The target was an acylphosphatase with this sequence: MSNQRIRIFVTGRVQGVFFRQTLKTRAIQNDVFGWVKNLKDGRVEAVLEGDEENVSRLIEWAHGGPANAIVEDVEIRNEKYTGEFSKFDVLY

The starting binder was an antibody Fv with these variable domains: VH: EVQLVQSGAEVKKPGSSVKVSCKASGGIFSSSIFSWVRQAPGQGLEWMGGIYLIQDFTNYAQKFQGRVTITADESTSTAYMELSSLRSEDTAVYYCARKINSYFDPESSAWSWGQGTLVTVSS VL: NFMLTQPHSVSESPGKTVTISCTRSSGDIGSSHVYWYQQRPGSAPTTVIYRNDERPSGVPDRFSGSIDSSSNSASLTISGLKTEDEADYYCQSTDTTTLVGVFGGGTKLTVL

In silico complex, binder last:
């Protein structure tokens, strides 16, 4: 089993469109842990940790986002897996 | 391996319309984001509008609102830009550009450019 | 919408390093990715930097991109200049509220 930790930054019309809540719902459904928050510059930032296949599917979904979002771009940063998360949170 | 091939050069009279095609190969067409960009002689690049195929969302620069229509046809893997009410100031090379945002193919997020289509508007 | 300001021209000798700036007039440079395009005379643009600092395959590693929050700018740096690098260079970003694309005015690079 390959565990992965990925940080993403989502650019576009991505705040105020239920991006964070939809990402949380999908993360829970896919056993992905971490958090998501809105950044002051208009982006959405998330840390996704879990099984590589599950994390990868969630990141691919993030490239389209929920129905009301318009995703311009997604930045991906690989990080060392820690296992520190036991849930998925929306942060403020 | 991503290629964009545009339709050939056109000469148009003022008041008419032009429709430029951009046939894409490689990648999943329905996941594409297309941009249309023009360049008048001796000038820089000017964004005209774009289409997000996943969301079926189209956006135009204010300067072209009401004169430009951007569409796509999945069955032919072709994007289109139509500019109406042509003026001599619309003489330019028109480019399409495409990217596909994807985790599994991150280089698809780099814009690929078509070869350009010269549109000349003259009486 | 915001503007992206580039120097009109820069020049430098072969083997040297040049940096082309791209300054954003309002809003944060970091709120949207910056792309860099190279356009040789008579040719279509090609992407040399995407997502601030990434290179597509086939672009030499002597091309690099960066952003700087304190100056609210992006930079394209070309080291080990070659005569083939002589071209126009454009930066581009997107206004995240309107999704309007914004190009810089372009920079003519001369290698002499």

Residues are numbered sequentially along each chain, not by an antibody convention. The site centred on a target strand running from I70 to I76, which presented the hydrophobic I70, the acidic E72, D73 and E75, and backbone groups open to hydrogen bonding. On one side, the heavy chain reached a target helix bearing S56, I59, E60 and H63. On the other, the light chain met target G12, R13, D41 and R43. All structures and effects described here were computed from models of the interface, not measured experimentally.

The first variant, light-chain T97→D in CDR-L3, left predicted binding about the same. Threonine had only grazed target R13, and aspartate did no more. Elsewhere, light-chain S32 gained a hydrogen bond to target E72, while light-chain L99 lost contact with target G12. An acid placed near an arginine did not produce a salt bridge, and the starting design remained the incumbent, the best design so far.

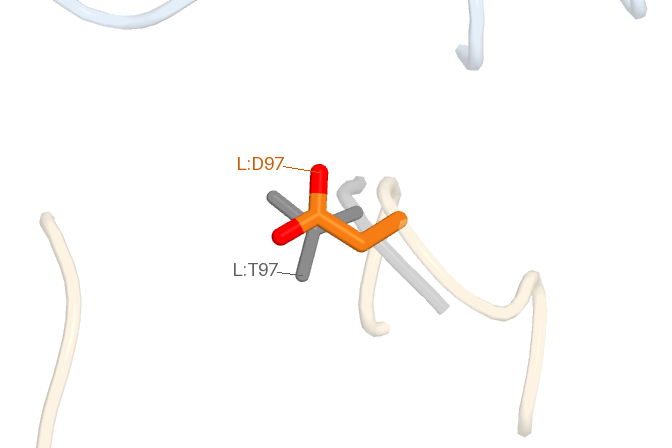
Light-chain T97→D, with the old side chain gray and the new one orange; target residues, blue in close-ups, are too distant to appear here. Here and below, any dashes link polar atoms that lie close in one sampled model; the text goes by what most predictions agree on, which may be fewer bonds.

Light-chain R51→N in CDR-L2 was predicted to bind far more weakly. The arginine had hydrogen-bonded to the backbone of target V74, which the much shorter asparagine may have been unable to reach. The mutation also removed a positive charge beside an acidic strand. The variant could not be placed reliably on the target, so its contacts were unknown.

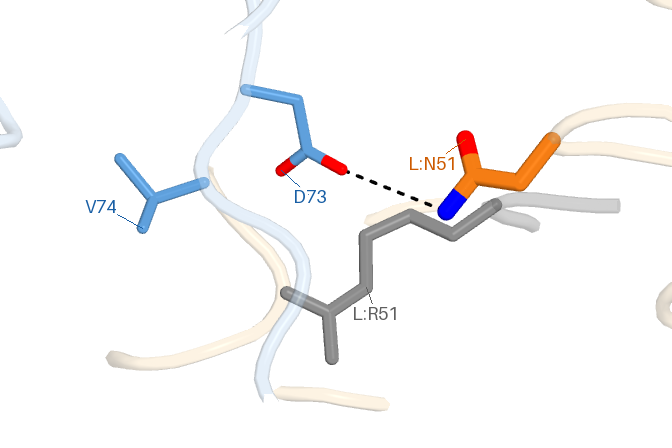
Light-chain R51→N beside target D73 and V74.

With light-chain S32→E in CDR-L1, predicted binding was much weaker. Serine had made only glancing contact with target T11, and the glutamate variant yielded no dependable model of the complex. A longer, negatively charged side chain was plausibly hard to accommodate so near target E72.

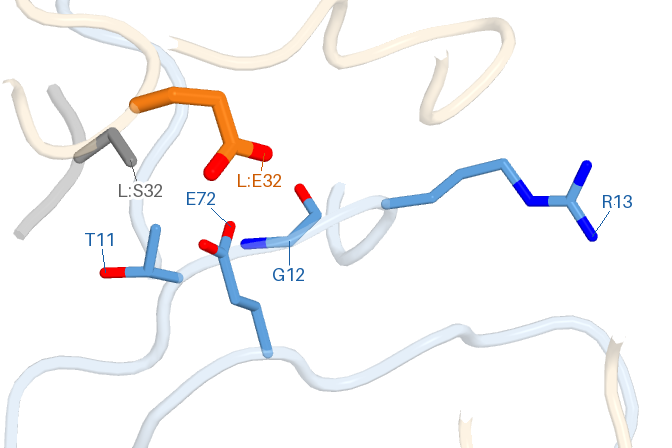
Light-chain S32→E with target T11, G12, R13 and E72.

Heavy-chain Y52→V in CDR-H2 came out far behind in the prediction. Tyrosine had both packed against target I70 and hydrogen-bonded to target E72. Valine offered less reach and no hydroxyl, so it probably compromised both roles, although the modelled complex was too uncertain to show this.

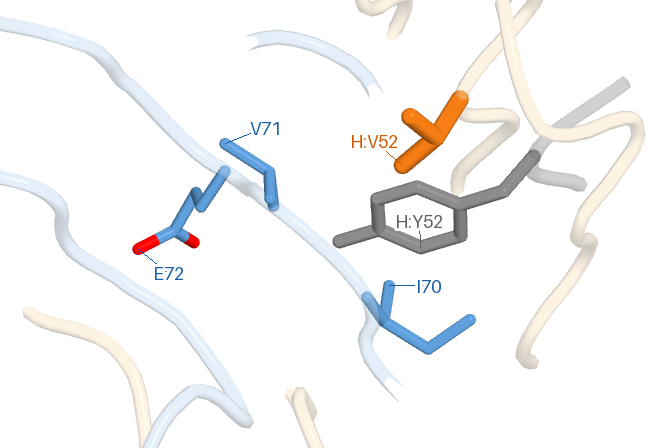
Heavy-chain Y52→V with target I70, V71 and E72.

Light-chain T94→S in CDR-L3 was expected to hurt binding. Threonine had rested against target E72 and formed a hydrogen bond with it. Serine kept a hydroxyl but lacked the methyl group, which may have supplied packing and held that hydroxyl in position. No trustworthy bound structure was obtained to check this explanation.

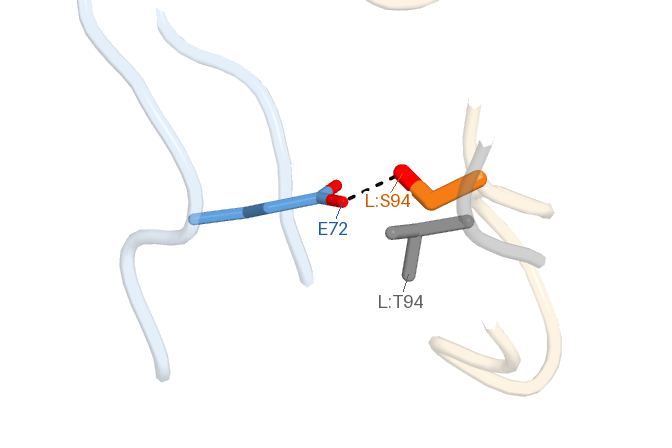
Light-chain T94→S next to target E72.

The variant carrying heavy-chain F57→V in CDR-H2 was predicted to bind more weakly. Valine still lay against target I70, as phenylalanine had, but presumably covered less of it. Farther away, heavy-chain K99 lost its salt bridge to target E72, and light-chain L99 came off target G12. Simply keeping a hydrophobic contact did not appear to be enough.

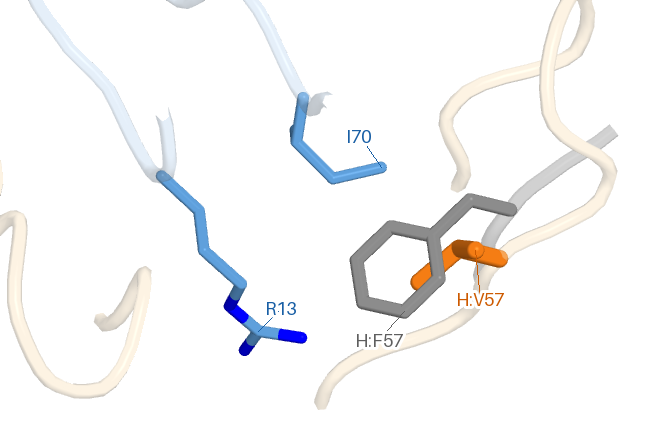
Heavy-chain F57→V with target R13 and I70.

Light-chain H33→N in CDR-L1 was predicted to bind more tightly, and this variant became the incumbent. Asparagine kept histidine's hydrogen bond to target D73 while giving up its packing against target D73 and E75. Light-chain S32 gained a hydrogen bond to target E72, and light-chain R51 settled against target E75, suggesting that the smaller residue let its neighbours fit better.

There were apparent costs as well. Light-chain E54 approached the similarly charged target E75, heavy-chain K99 lost its salt bridge to target E72, and the backbone of heavy-chain Y103 lost hydrogen bonds to target E60 and H63. The contacts alone therefore did not account for the net gain.

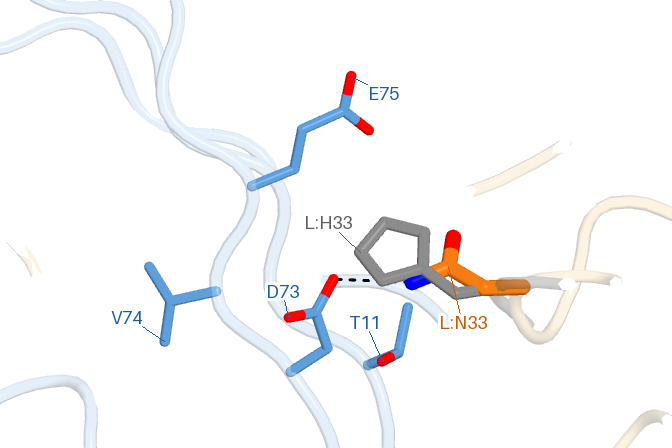
Light-chain H33→N with target T11, D73, V74 and E75.

Adding light-chain G30→R in CDR-L1 made predicted binding stronger. The backbone hydrogen bond to target R43 survived, and the new side chain packed against target D41, a contact glycine had not made. Positive charge probably suited this acidic spot, although no salt bridge was seen. The incumbent now carried light-chain H33→N + G30→R.

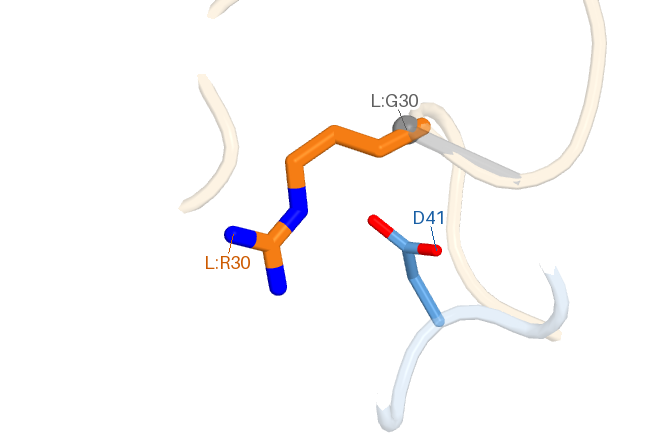
Light-chain G30→R beside target D41.

At the next position along the loop, light-chain S31→I fell far behind the incumbent in the prediction. Serine had by now only brushed target T11, D41 and R43, whereas isoleucine packed against D41, and light-chain D28 lost its own contact there. A branched hydrocarbon may have been a poor neighbour for a carboxylate that needed water or polar partners. The heavy chain gained hydrogen bonds to target E60, H63 and V71, so the size of the loss was not evident from the contacts.

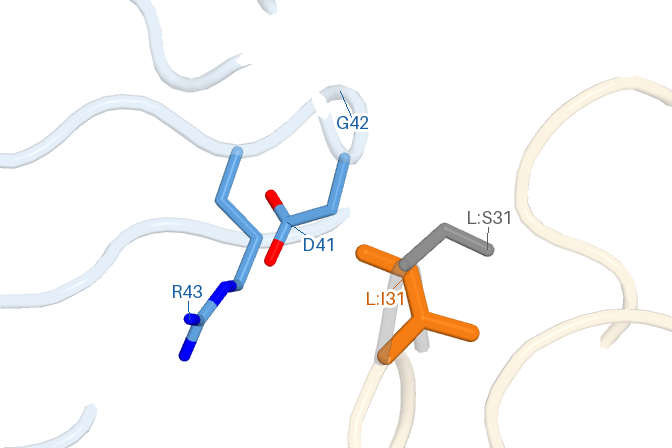
Light-chain S31→I with target D41, G42 and R43.

Light-chain R51→K made little difference to predicted binding and was not retained. In the incumbent, arginine formed a salt bridge with target D73 and lay against target E75. Lysine instead packed against D73 and hydrogen-bonded to the backbone of target V74, while light-chain Y35 gained a hydrogen bond to D73. Another long, positive side chain seemed able to serve this acidic stretch through different contacts.

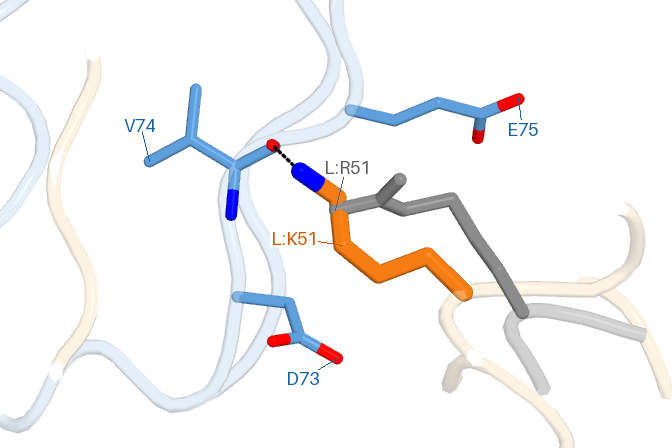
Light-chain R51→K with target D73, V74 and E75.

For light-chain D28→H in CDR-L1, the prediction was much weaker binding. Aspartate had sat against target D41 despite their shared negative charge, and histidine kept the contact without that repulsion. However, light-chain R30 shifted from target D41 to R43, light-chain R51 left target E75, and heavy-chain I33 left target E72. The aspartate may have helped organize its loop, a possibility worth considering before removing any apparent charge conflict.

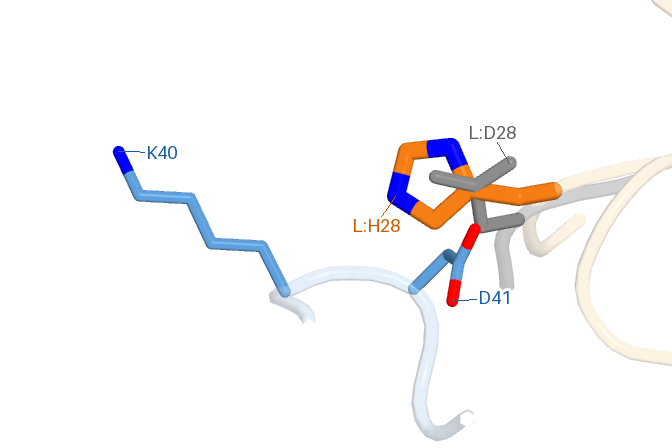
Light-chain D28→H near target K40 and D41.

Heavy-chain Y52→V, now made in the incumbent with its two light-chain mutations, was predicted to bind more weakly. In this background tyrosine packed against target I70 without bonding to E72, and valine scarcely reached I70. New hydrogen bonds elsewhere, including one from heavy-chain Q55 to the backbone of target A69, did not compensate. Together with the earlier result, this suggested that the ring's packing mattered in its own right.

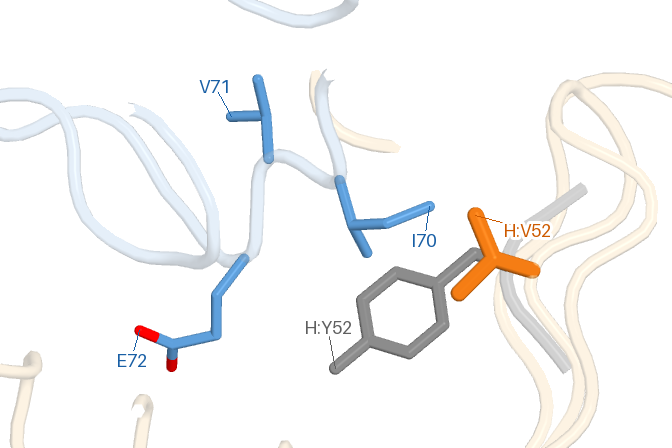
Heavy-chain Y52→V in the updated incumbent, with target I70, V71 and E72.

Light-chain R51→N was also tried in this background and came out behind in the prediction. The salt bridge to target D73 and the packing against target E75 gave way to a marginal contact with D73. Since lysine had been tolerated and asparagine had twice fared poorly, the position appeared to need length, positive charge or both.

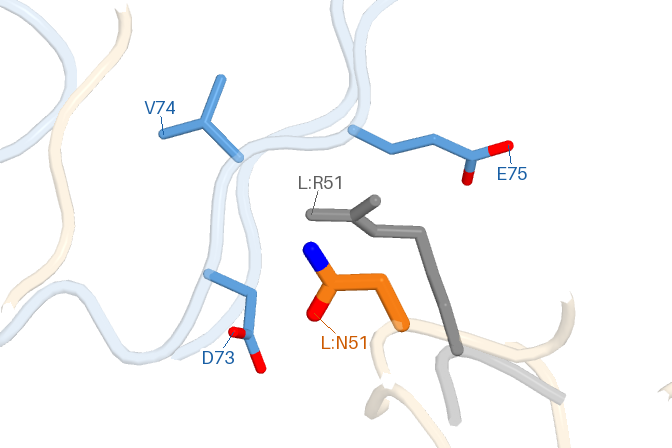
Light-chain R51→N in the updated incumbent, with target D73, V74 and E75.

Light-chain L99→M in CDR-L3 came out ahead in the prediction. The incumbent's leucine packed only against target I70, whereas methionine also reached target G12 and R13. Its longer, unbranched side chain probably adapted better to the surface between the two strands. Heavy-chain N101 and S102 gained hydrogen bonds to the target's V71 backbone and E60, respectively, although light-chain T94 lost its bond to target E72. The incumbent became light-chain H33→N + G30→R + L99→M.

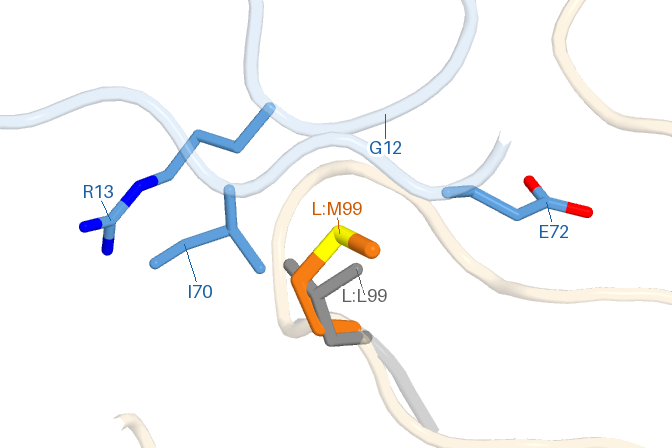
Light-chain L99→M with target G12, R13, I70 and E72.

Predicted binding was essentially unchanged by heavy-chain Y103→L in CDR-H3. Leucine preserved the packing against target S56 and I59 and the backbone hydrogen bond to target E60. It no longer reached target I76, and heavy-chain F104 lost contact with target S56. An aliphatic side chain apparently covered the helix well enough, but the incumbent kept its tyrosine.

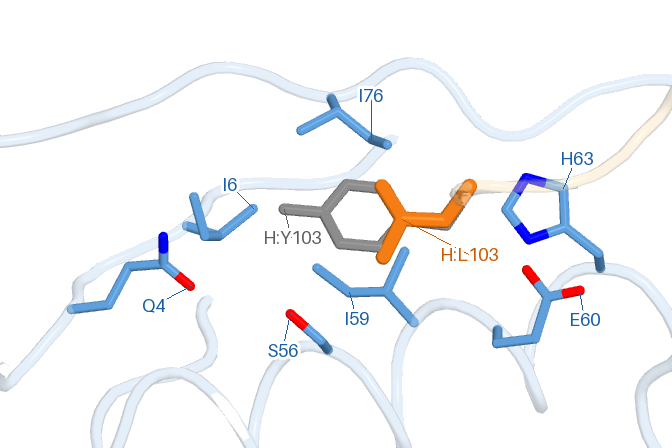
Heavy-chain Y103→L among target residues including S56, I59, E60 and I76.

Heavy-chain N101→K, also in CDR-H3, weakened predicted binding. Like asparagine, lysine packed against target H63 and hydrogen-bonded to the backbone of target V71, and it added a bond to the H63 backbone. Its neighbours fared worse: heavy-chain K99 lost its salt bridge to target D73, and heavy-chain S102 and Y103 lost their hydrogen bonds to target E60. Fitting the longer side chain may have displaced the rest of the loop.

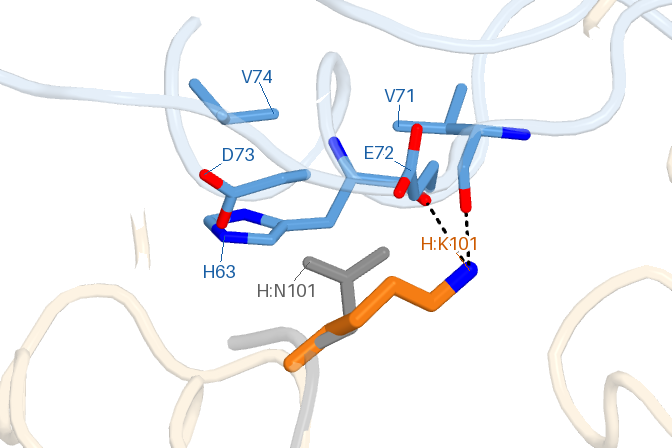
Heavy-chain N101→K with target H63 and V71 through V74.

At the same position, heavy-chain N101→Y was expected to hurt binding. Tyrosine retained asparagine's contacts and added packing against target V71, yet the same neighbouring links to target D73 and E60 disappeared. Because a charged residue and an aromatic one caused matching losses, their greater size was the likely common cause.

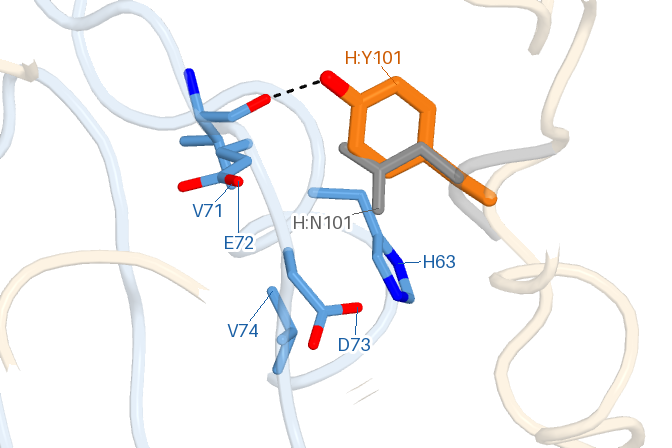
Heavy-chain N101→Y with target H63 and V71 through V74.

Light-chain Y35→N in CDR-L1 came out level with the incumbent in the prediction and was not carried forward. Although tyrosine had hydrogen-bonded to target D73 in the starting design, it now only skimmed target E72. Asparagine made no persistent target contact, and light-chain T94 regained its hydrogen bond to E72. The ring apparently contributed little in this background.

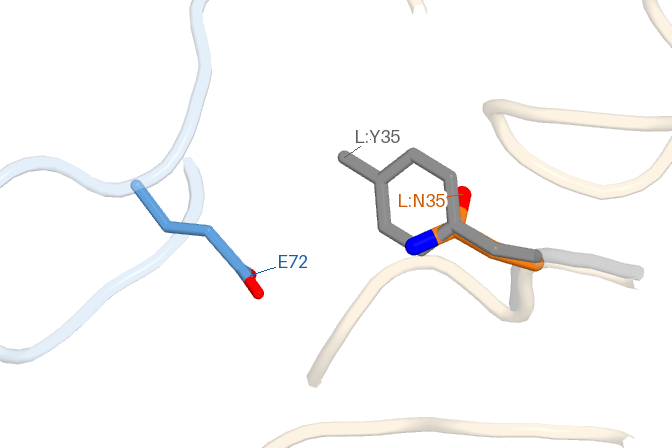
Light-chain Y35→N near target E72.

The best design overall carried light-chain G30→R + H33→N + L99→M. It was predicted to bind far more tightly than the starting design, and its interface was modelled with confidence.

Its sequences were: VH: EVQLVQSGAEVKKPGSSVKVSCKASGGIFSSSIFSWVRQAPGQGLEWMGGIYLIQDFTNYAQKFQGRVTITADESTSTAYMELSSLRSEDTAVYYCARKINSYFDPESSAWSWGQGTLVTVSS VL: NFMLTQPHSVSESPGKTVTISCTRSSGDIRSSNVYWYQQRPGSAPTTVIYRNDERPSGVPDRFSGSIDSSSNSASLTISGLKTEDEADYYCQSTDTTTMVGVFGGGTKLTVL

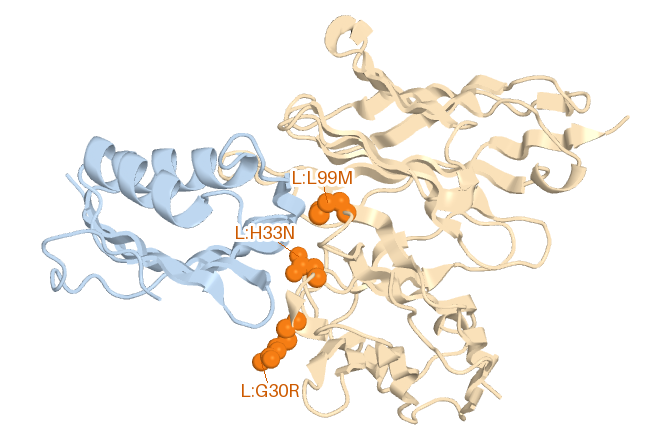
The final complex, with the target pale blue, the binder pale orange and the side chains that differ from the start as orange spheres.

Taken together, the predictions favored a binder that met the target's acidic strand with positive and compact polar side chains. Light-chain position 51 did best with arginine or lysine near target D73 and E75, and light-chain position 33 did better with asparagine than histidine. Heavy-chain K99 also formed a salt bridge with target D73, though it was never varied. Near target E72, threonine was preferred to serine at light-chain position 94, and beside target D41, arginine was preferred to glycine at light-chain position 30.

Around target I70, the predictions favored broad hydrophobic coverage, with aromatic rings at heavy-chain positions 52 and 57 and a flexible methionine at light-chain position 99. Against the target helix, heavy-chain position 103 accepted tyrosine or leucine, while heavy-chain position 101 did best with the small asparagine that left its neighbours' bonds intact.

The changes to avoid, by these predictions, were shrinking the CDR-H2 aromatics to valine, putting a short neutral residue at light-chain position 51 and enlarging heavy-chain N101. In CDR-L1, light-chain D28, S31 and S32 were much better kept than replaced by histidine, isoleucine and glutamate, respectively, even though their own contacts had looked slight or unfavorable.